Engineer: The target is a bacterial gamma-butyrobetaine hydroxylase-like N-terminal domain-containing protein: MGMSEEPKKKMEESEMTPSDVKQVDESTLGITWPDGHESVYPVKLLREKCPCAHCIDEWTGEKKIKPGMIPDTIRPLKIKAVGLYALQFDWNDGHSTGLYPYELLRRLCQCGECKTQNAA

The starting nanobody, numbered sequentially along its chain, is: QVQLQESGGGLVQPGGSLRLSCAASGDTSIIDLMGWYRQSPGKQRELVATILKSGKADHVYSVKGRFTISRENAKNAWYLQMNSLKPEDTGVYYCHAGLLGFSESWGQGTQVTVSS

The two are predicted to dock like this:
Amino acid sequence: MGMSEEPKKKMEESEMTPSDVKQVDESTLGITWPDGHESVYPVKLLREKCPCAHCIDEWTGEKKIKPGMIPDTIRPLKIKAVGLYALQFDWNDGHSTGLYPYELLRRLCQCGECKTQNAA
Amino acid sequence: QVQLQESGGGLVQPGGSLRLSCAASGDTSIIDLMGWYRQSPGKQRELVATILKSGKADHVYSVKGRFTISRENAKNAWYLQMNSLKPEDTGVYYCHAGLLGFSESWGQGTQVTVSS
């Protein structure tokens, strides 16, 4: 006897963890959430929106990321769940202090539905 | 499973050149990013250069104009041409592959020593 409940927003911590994270293409990351929503992100956007206040610009030596300084080859090398609330990204430019809470990732979603809602 | 094999390291005087080579074997179809990293004594491993399957390449600012990454798809190989070498370029150089599924493969490292 199988009982199923559809995922809900604001689920238990263990239910907030993405069910899948994948490289959709060379420059685009996809996340599938427990509620079934599928988010898409340009990887440069995620790197630009790193919530770490102490990003060091590996390409110029300056302490903060500026627009246009993220290389065109940027992509995540590893992505790990941290606690039950965030993903940590290890980037190929050597930056690994980016801790992205799930709330932030949902807000940054670039799928058509979310972009339409955010534009409205 | 992807295995990487480096060659081309060595001892060179400042101003000299070396060419590093990386050959990939195994399930090479899952490689979607190729690169070179280096590790100097007492420091963490750092990126040097990256090249994508599309041919897009980037180099860190400390090596721009001196180092060039390139690739040879038919041979599943990529290279780092290192010119105008400086003592601060001394370190262990690792070839690196980013794989589908957010995993990586690494070579065992080759020593590059630039000594005056």

Analyst: All the structures and binding effects we discuss are computed predictions, not measurements.

Engineer: Is binding to the target preserved in the L52V/F102K mutant?

Analyst: No, predicted binding is greatly reduced. In the starting binder, Leu52 in CDR2 rests against the target's Glu26 and Thr73, while Phe102 in CDR3 nestles among its Val21, Lys22, Gln23, Leu29, Pro76 and Ile79. The mutant has no reliable bound structure. A charge probably suits that partly hydrophobic patch poorly, but the shorter valine may share the blame.

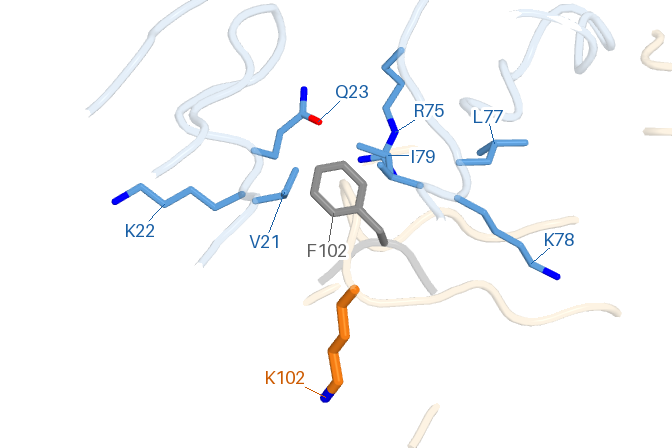
F102K is laid onto the earlier pose near target Val21, Lys22, Gln23 and Ile79, with the old side chain gray, the new one orange and the target's residues blue. Each close-up shows one of several predicted models, with close polar atoms joined by dashes; a bond that most other predictions lack is treated as absent in the text.

Engineer: Would K53T make the binder better?

Analyst: Probably not; predicted binding looks unchanged. Lys53 in CDR2 only grazes the target's Glu26, and threonine makes no lasting contact. Despite the opposite charges, the lysine seems to contribute little. The starting design remains the running best.

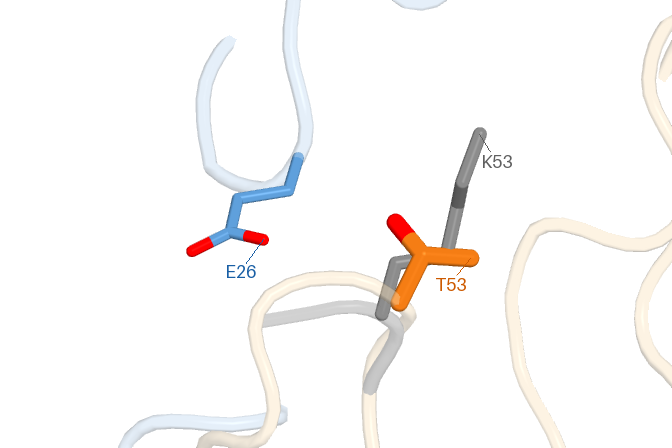
K53T is shown beside target Glu26.

Engineer: Summarise the binding consequence of L100R.

Analyst: Enhanced binding is predicted, so this mutant becomes the running best. Neither leucine nor arginine at this CDR3 position keeps in contact with the target. The mutation replaces a greasy side chain with one that favors water, but the contacts don't explain the gain.

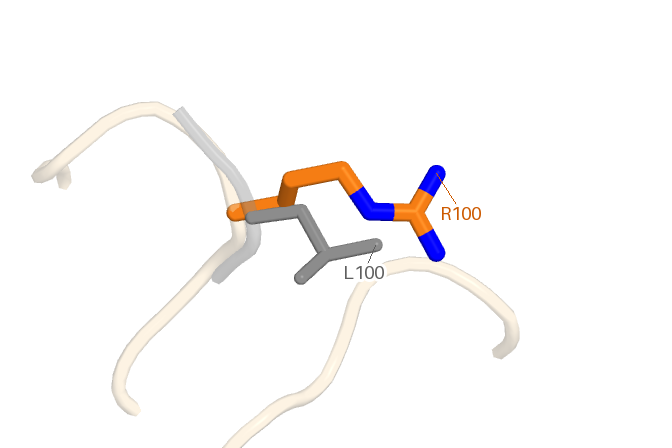
L100R is shown with no target residue close enough to draw.

Engineer: I'm deciding whether to order L33I. Does it bind better or worse than the running best?

Analyst: Worse; predicted binding drops steeply. Leu33 in CDR1 lies against the target's Leu77, and with isoleucine the binder can't be placed with confidence. The two are the same size, but isoleucine branches closer to the backbone, which may fit poorly in this particular sequence context.

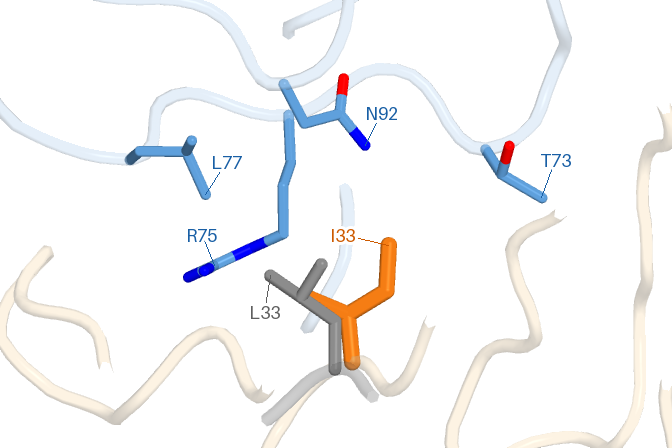
L33I is shown with target Thr73, Arg75, Leu77 and Asn92.

Engineer: Choose one label for G101F: beneficial, detrimental, or neutral.

Analyst: Detrimental, and strongly so in the prediction. Gly101 in CDR3 has no stable contact with the target, yet phenylalanine leaves no convincing complex. A bulky ring here might disturb the loop that presents the binder's neighboring Phe102.

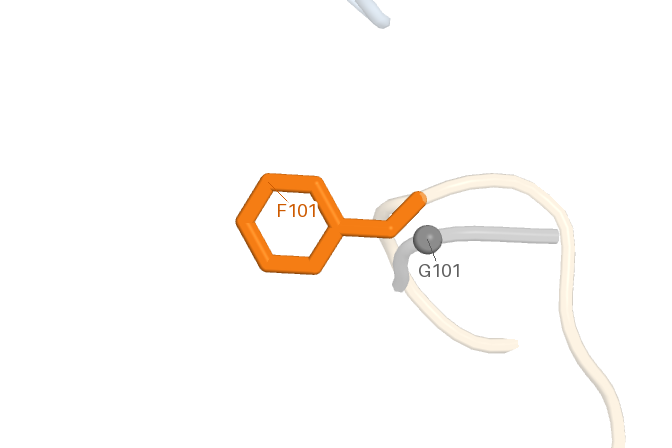
G101F is shown with no target residue within drawing range.

Engineer: After S54Y, does the binder bind the target more or less avidly?

Analyst: Far less avidly, the prediction suggests. Ser54 in CDR2 hydrogen-bonds to the target's Glu26 through both its backbone and its side chain, whereas the mutant finds no dependable binding position. Tyrosine also has a hydroxyl, but probably holds it too far out to do serine's job.

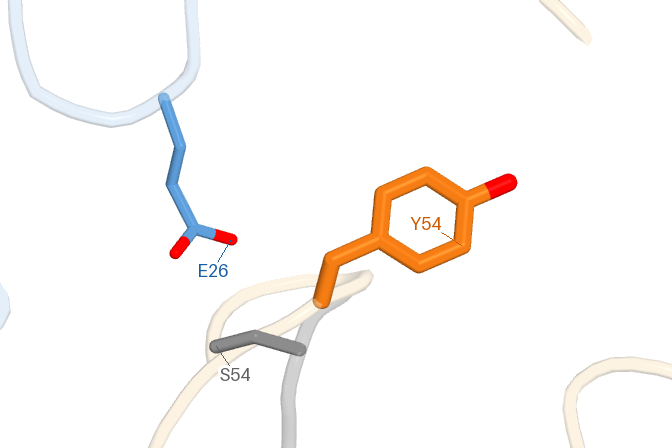
S54Y is laid onto the earlier pose beside target Glu26.

Engineer: Is binding preserved in the G101T mutant?

Analyst: Preserved and improved, as modelled, so G101T joins L100R in the running best. Like glycine, threonine makes no persistent target contact. It may restrain CDR3 without the bulk of phenylalanine, though the contacts themselves offer no explanation.

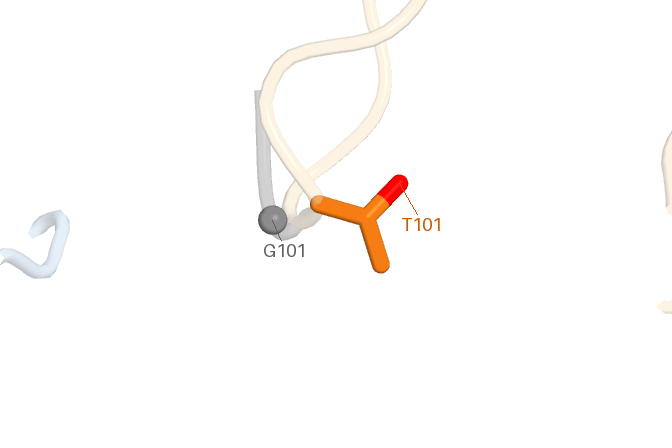
G101T is shown with no target residue near enough to include.

Engineer: Would S54N make the binder better?

Analyst: Probably not; predicted binding looks worse. Asparagine rests against the target's Glu26 but loses serine's hydrogen bonds to it, and the binder's Leu52 loses its contact with Glu26 too. Being polar seems insufficient here; the side chain's length and geometry probably matter as well.

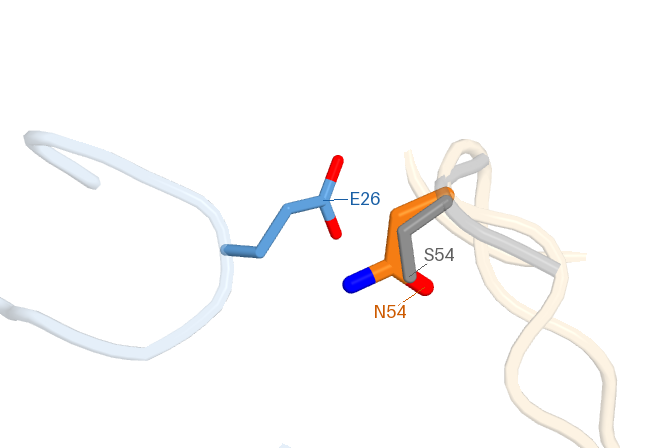
S54N is shown next to target Glu26.

Engineer: Summarise what L52S/A57G does to binding.

Analyst: Greatly reduced binding is predicted. In the running best's CDR2, Leu52 leans on the target's Glu26 and Thr73, and Ala57 just brushes that threonine. The mutant yields no trustworthy complex. Serine removes nonpolar surface and glycine may loosen the backbone, but their effects can't be separated.

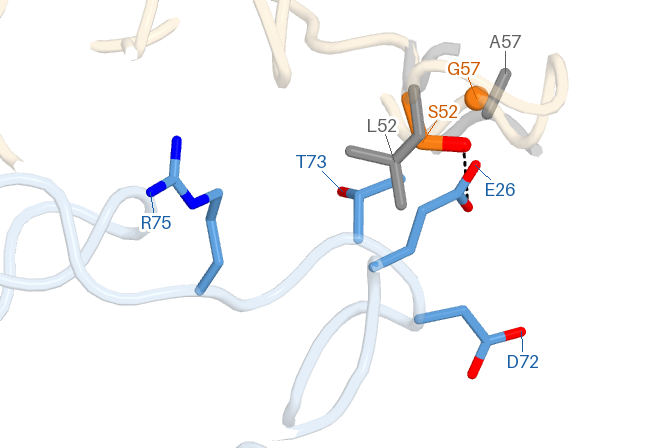
L52S/A57G is shown with target Glu26, Asp72, Thr73 and Arg75.

Engineer: If I order L33K, should I expect it to bind better or worse than the running best?

Analyst: Much worse; computed binding falls sharply. The binder's Leu33 now sits against the target's Arg75 and Asn92, and with lysine no clear binding mode emerges. A positive charge beside Arg75 is plausibly repelled, and might also compete with it for the binder's Asp32.

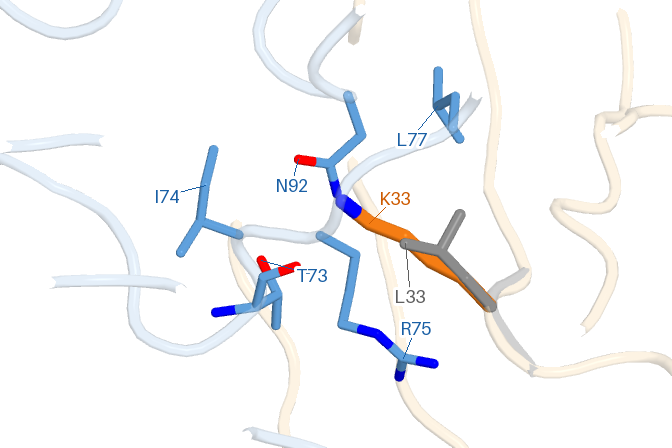
L33K is laid onto the earlier pose near target Thr73, Arg75, Leu77 and Asn92.

Engineer: Is L33I/A57R beneficial, detrimental, or neutral?

Analyst: Beneficial, by prediction, and both mutations enter the running best. Ile33 keeps leucine's contact with the target's Arg75 but not with Asn92, while Arg57, like alanine, only skims the target's Thr73. The binder's Asp58 even loses its hydrogen bonds to target Asp72 and Thr73, so the contacts don't account for the gain. Since L33I alone did badly earlier, its effect seems to depend on Arg57, on the since-added Thr101, or on both.

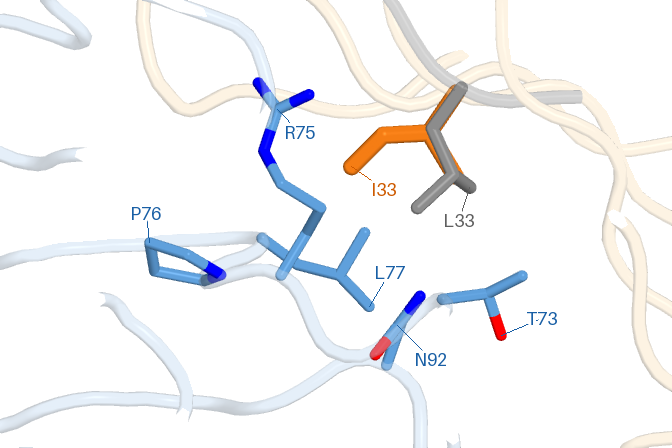
L33I is shown among target Thr73, Arg75, Pro76, Leu77 and Asn92.

Engineer: After I33L/R57T, does the binder hold the target more or less avidly?

Analyst: Less avidly, as modelled. The restored Leu33 reaches the target's Leu77 and Asn92 as well as Arg75, and binder position 57 still hardly meets the target's Thr73. Broader contact therefore needn't mean a better design. Losing Arg57 may be the cost, but this pair doesn't isolate it.

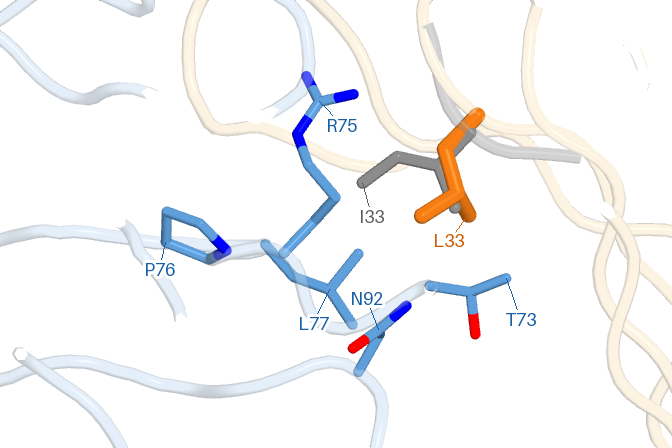
I33L is shown with target Thr73, Arg75, Pro76, Leu77 and Asn92.

Engineer: Does the S54L mutant preserve binding?

Analyst: No, it's expected to be much reduced. Where Ser54 hydrogen-bonds to the target's Glu26, leucine offers no side-chain donor, and the mutant has no credible docked arrangement. A larger, oily group is probably a poor neighbor for that carboxylate.

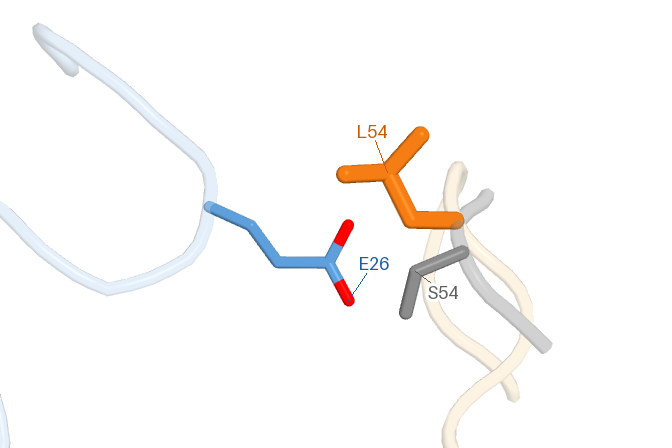
S54L is shown beside target Glu26.

Engineer: Would S54H improve the binder?

Analyst: Probably not; it looks far worse in the prediction. Histidine keeps the backbone hydrogen bond to the target's Glu26 and lies against that residue, but the side-chain bond is gone. Elsewhere, binder Asp58 leaves target Pro71 and binder Phe102 picks up target Pro76. This suggests that the ring shifts the fit, and that the backbone bond alone isn't enough.

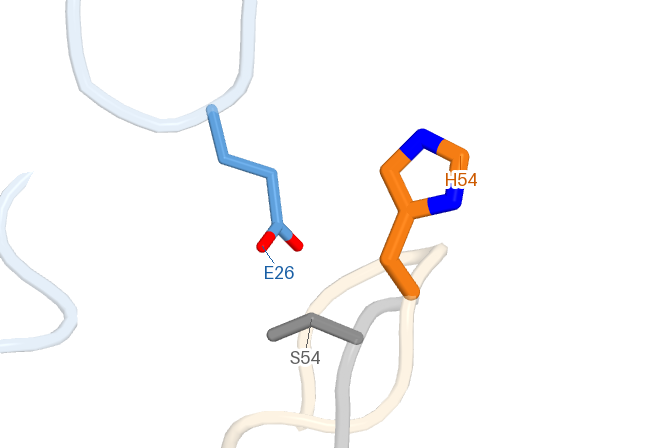
S54H is shown with target Glu26.

Engineer: Summarise the binding consequence of H96I.

Analyst: Reduced binding is predicted. Histidine and isoleucine at this CDR3 position both contact the target's Leu77, but in the mutant the binder's Glu104 no longer does. Histidine's flat ring may organize this corner better than a branched, more hydrophobic side chain.

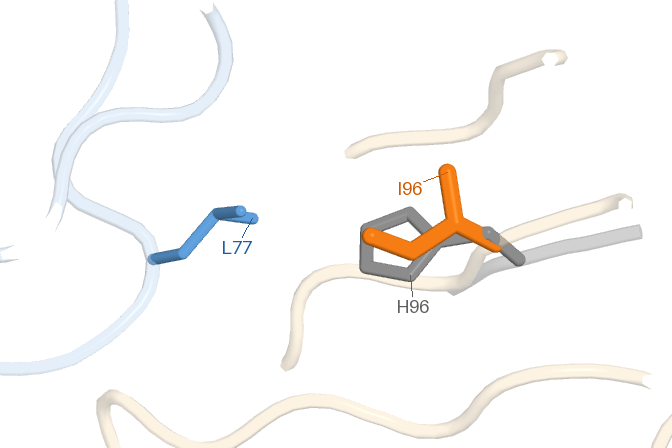
H96I is shown next to target Leu77.

Engineer: I'm considering ordering T50S/H96I. Does it bind better or worse than the running best?

Analyst: Worse; predicted binding drops a long way. Thr50 in CDR2 sits against the target's Thr73, whereas serine only grazes Thr73 and Asn92. Ile96 again keeps target Leu77 while binder Glu104 loses it, and binder Phe102 gains target Pro76. The drop exceeds that of H96I alone, suggesting that threonine's methyl group provides useful packing.

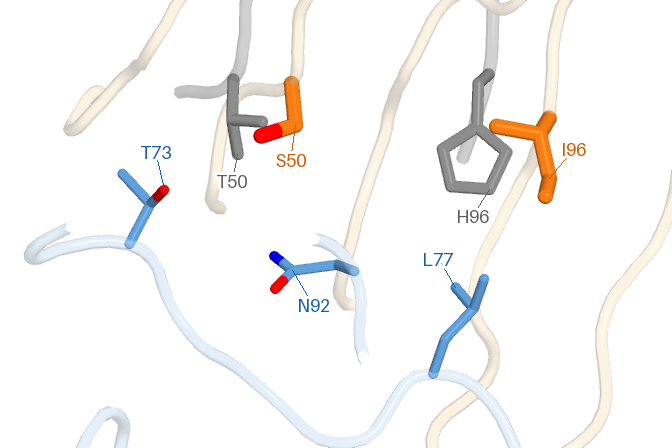
T50S/H96I is shown with target Thr73, Leu77 and Asn92.

Engineer: Choose one label for S103W: beneficial, detrimental, or neutral.

Analyst: Detrimental, according to the prediction. Ser103 in CDR3 makes only glancing contact with the target's Leu77, and tryptophan does no more. The contacts don't explain the loss, though the extra bulk might disturb the loop.

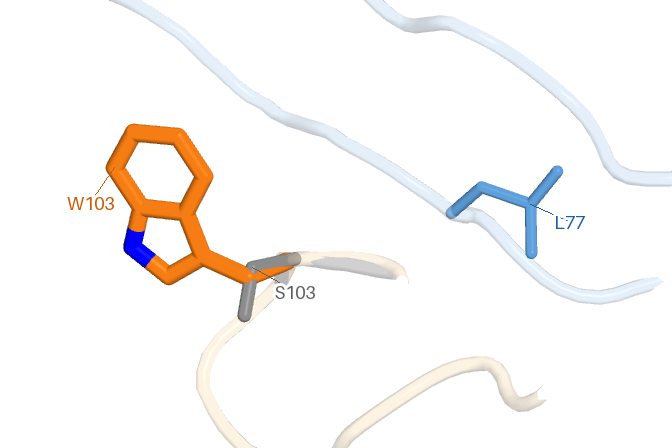
S103W is shown beside target Leu77.

Engineer: After F102A, does the binder bind more or less avidly?

Analyst: Much less avidly, it seems from the prediction. In the running best, Phe102 fits among the target's Val21, Lys22, Gln23, Leu29, Lys78 and Ile79. Cutting it back to a methyl group leaves no well-defined complex. This mutation stands alone, so it points to the ring as an anchor in that patch.

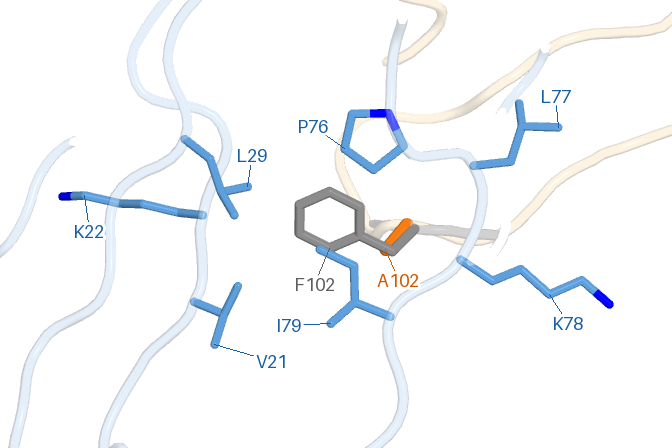
F102A is laid onto the earlier pose near target Val21, Lys22, Leu29, Lys78 and Ile79.

Engineer: Is binding preserved if S54Y is made in the current running best?

Analyst: No, predicted binding is again greatly reduced. Serine's hydrogen bonds to the target's Glu26 give way to a binder with no reliable placement. The mutations adopted since the earlier attempt apparently do nothing to accommodate tyrosine.

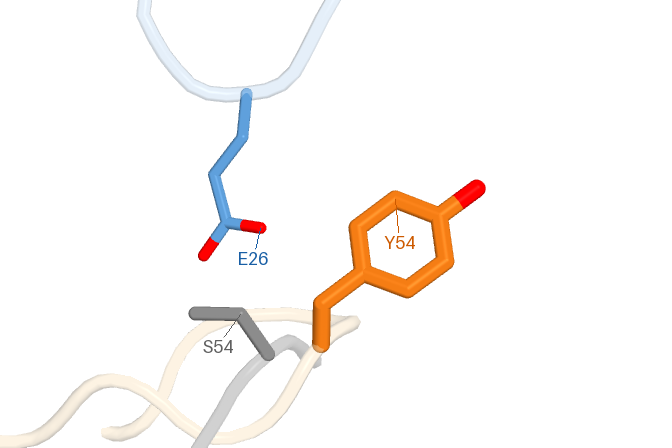
S54Y is shown next to target Glu26.

Engineer: Which design is best overall?

Analyst: The one carrying L33I/A57R/L100R/G101T. It is predicted to be far better than the start, with a confidently modelled interface. Its sequence is: QVQLQESGGGLVQPGGSLRLSCAASGDTSIIDIMGWYRQSPGKQRELVATILKSGKRDHVYSVKGRFTISRENAKNAWYLQMNSLKPEDTGVYYCHAGLRTFSESWGQGTQVTVSS

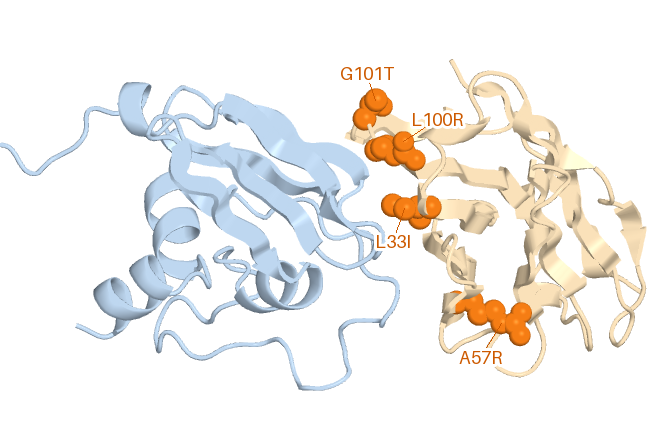
The final complex is shown with the target pale blue, the binder pale orange and the L33I/A57R/L100R/G101T side chains as orange spheres.

Engineer: What does this target want from a binder?

Analyst: The predictions favor a large hydrophobic ring, phenylalanine, at binder position 102, set against the target's strands around Val21, Leu29 and Ile79. At binder position 54 they favor serine, small and able to hydrogen-bond to the target's Glu26; asparagine, histidine, leucine and tyrosine all fare worse.

Along the target's loop from Pro71 to Arg75, they favor packing by the binder's Thr50, Leu52 and Asp58, with a nonpolar residue at 33, leucine or isoleucine depending on context. The evidence for Thr50 and Leu52 comes only from paired mutations. Binder His96 is preferred to isoleucine against target Leu77. The binder's acidic Asp32 and Glu104 form modelled salt bridges with target Arg75 and Lys78 respectively, although no mutant tests them.

In the binder, the predictions argue against lysine at 33, large aromatics at 101 or 103, enlarging Ser54 and trimming Phe102. Each gain includes a change at a position with little or no target contact, namely 57, 100 or 101, so they favor keeping the anchors and varying the residues around them.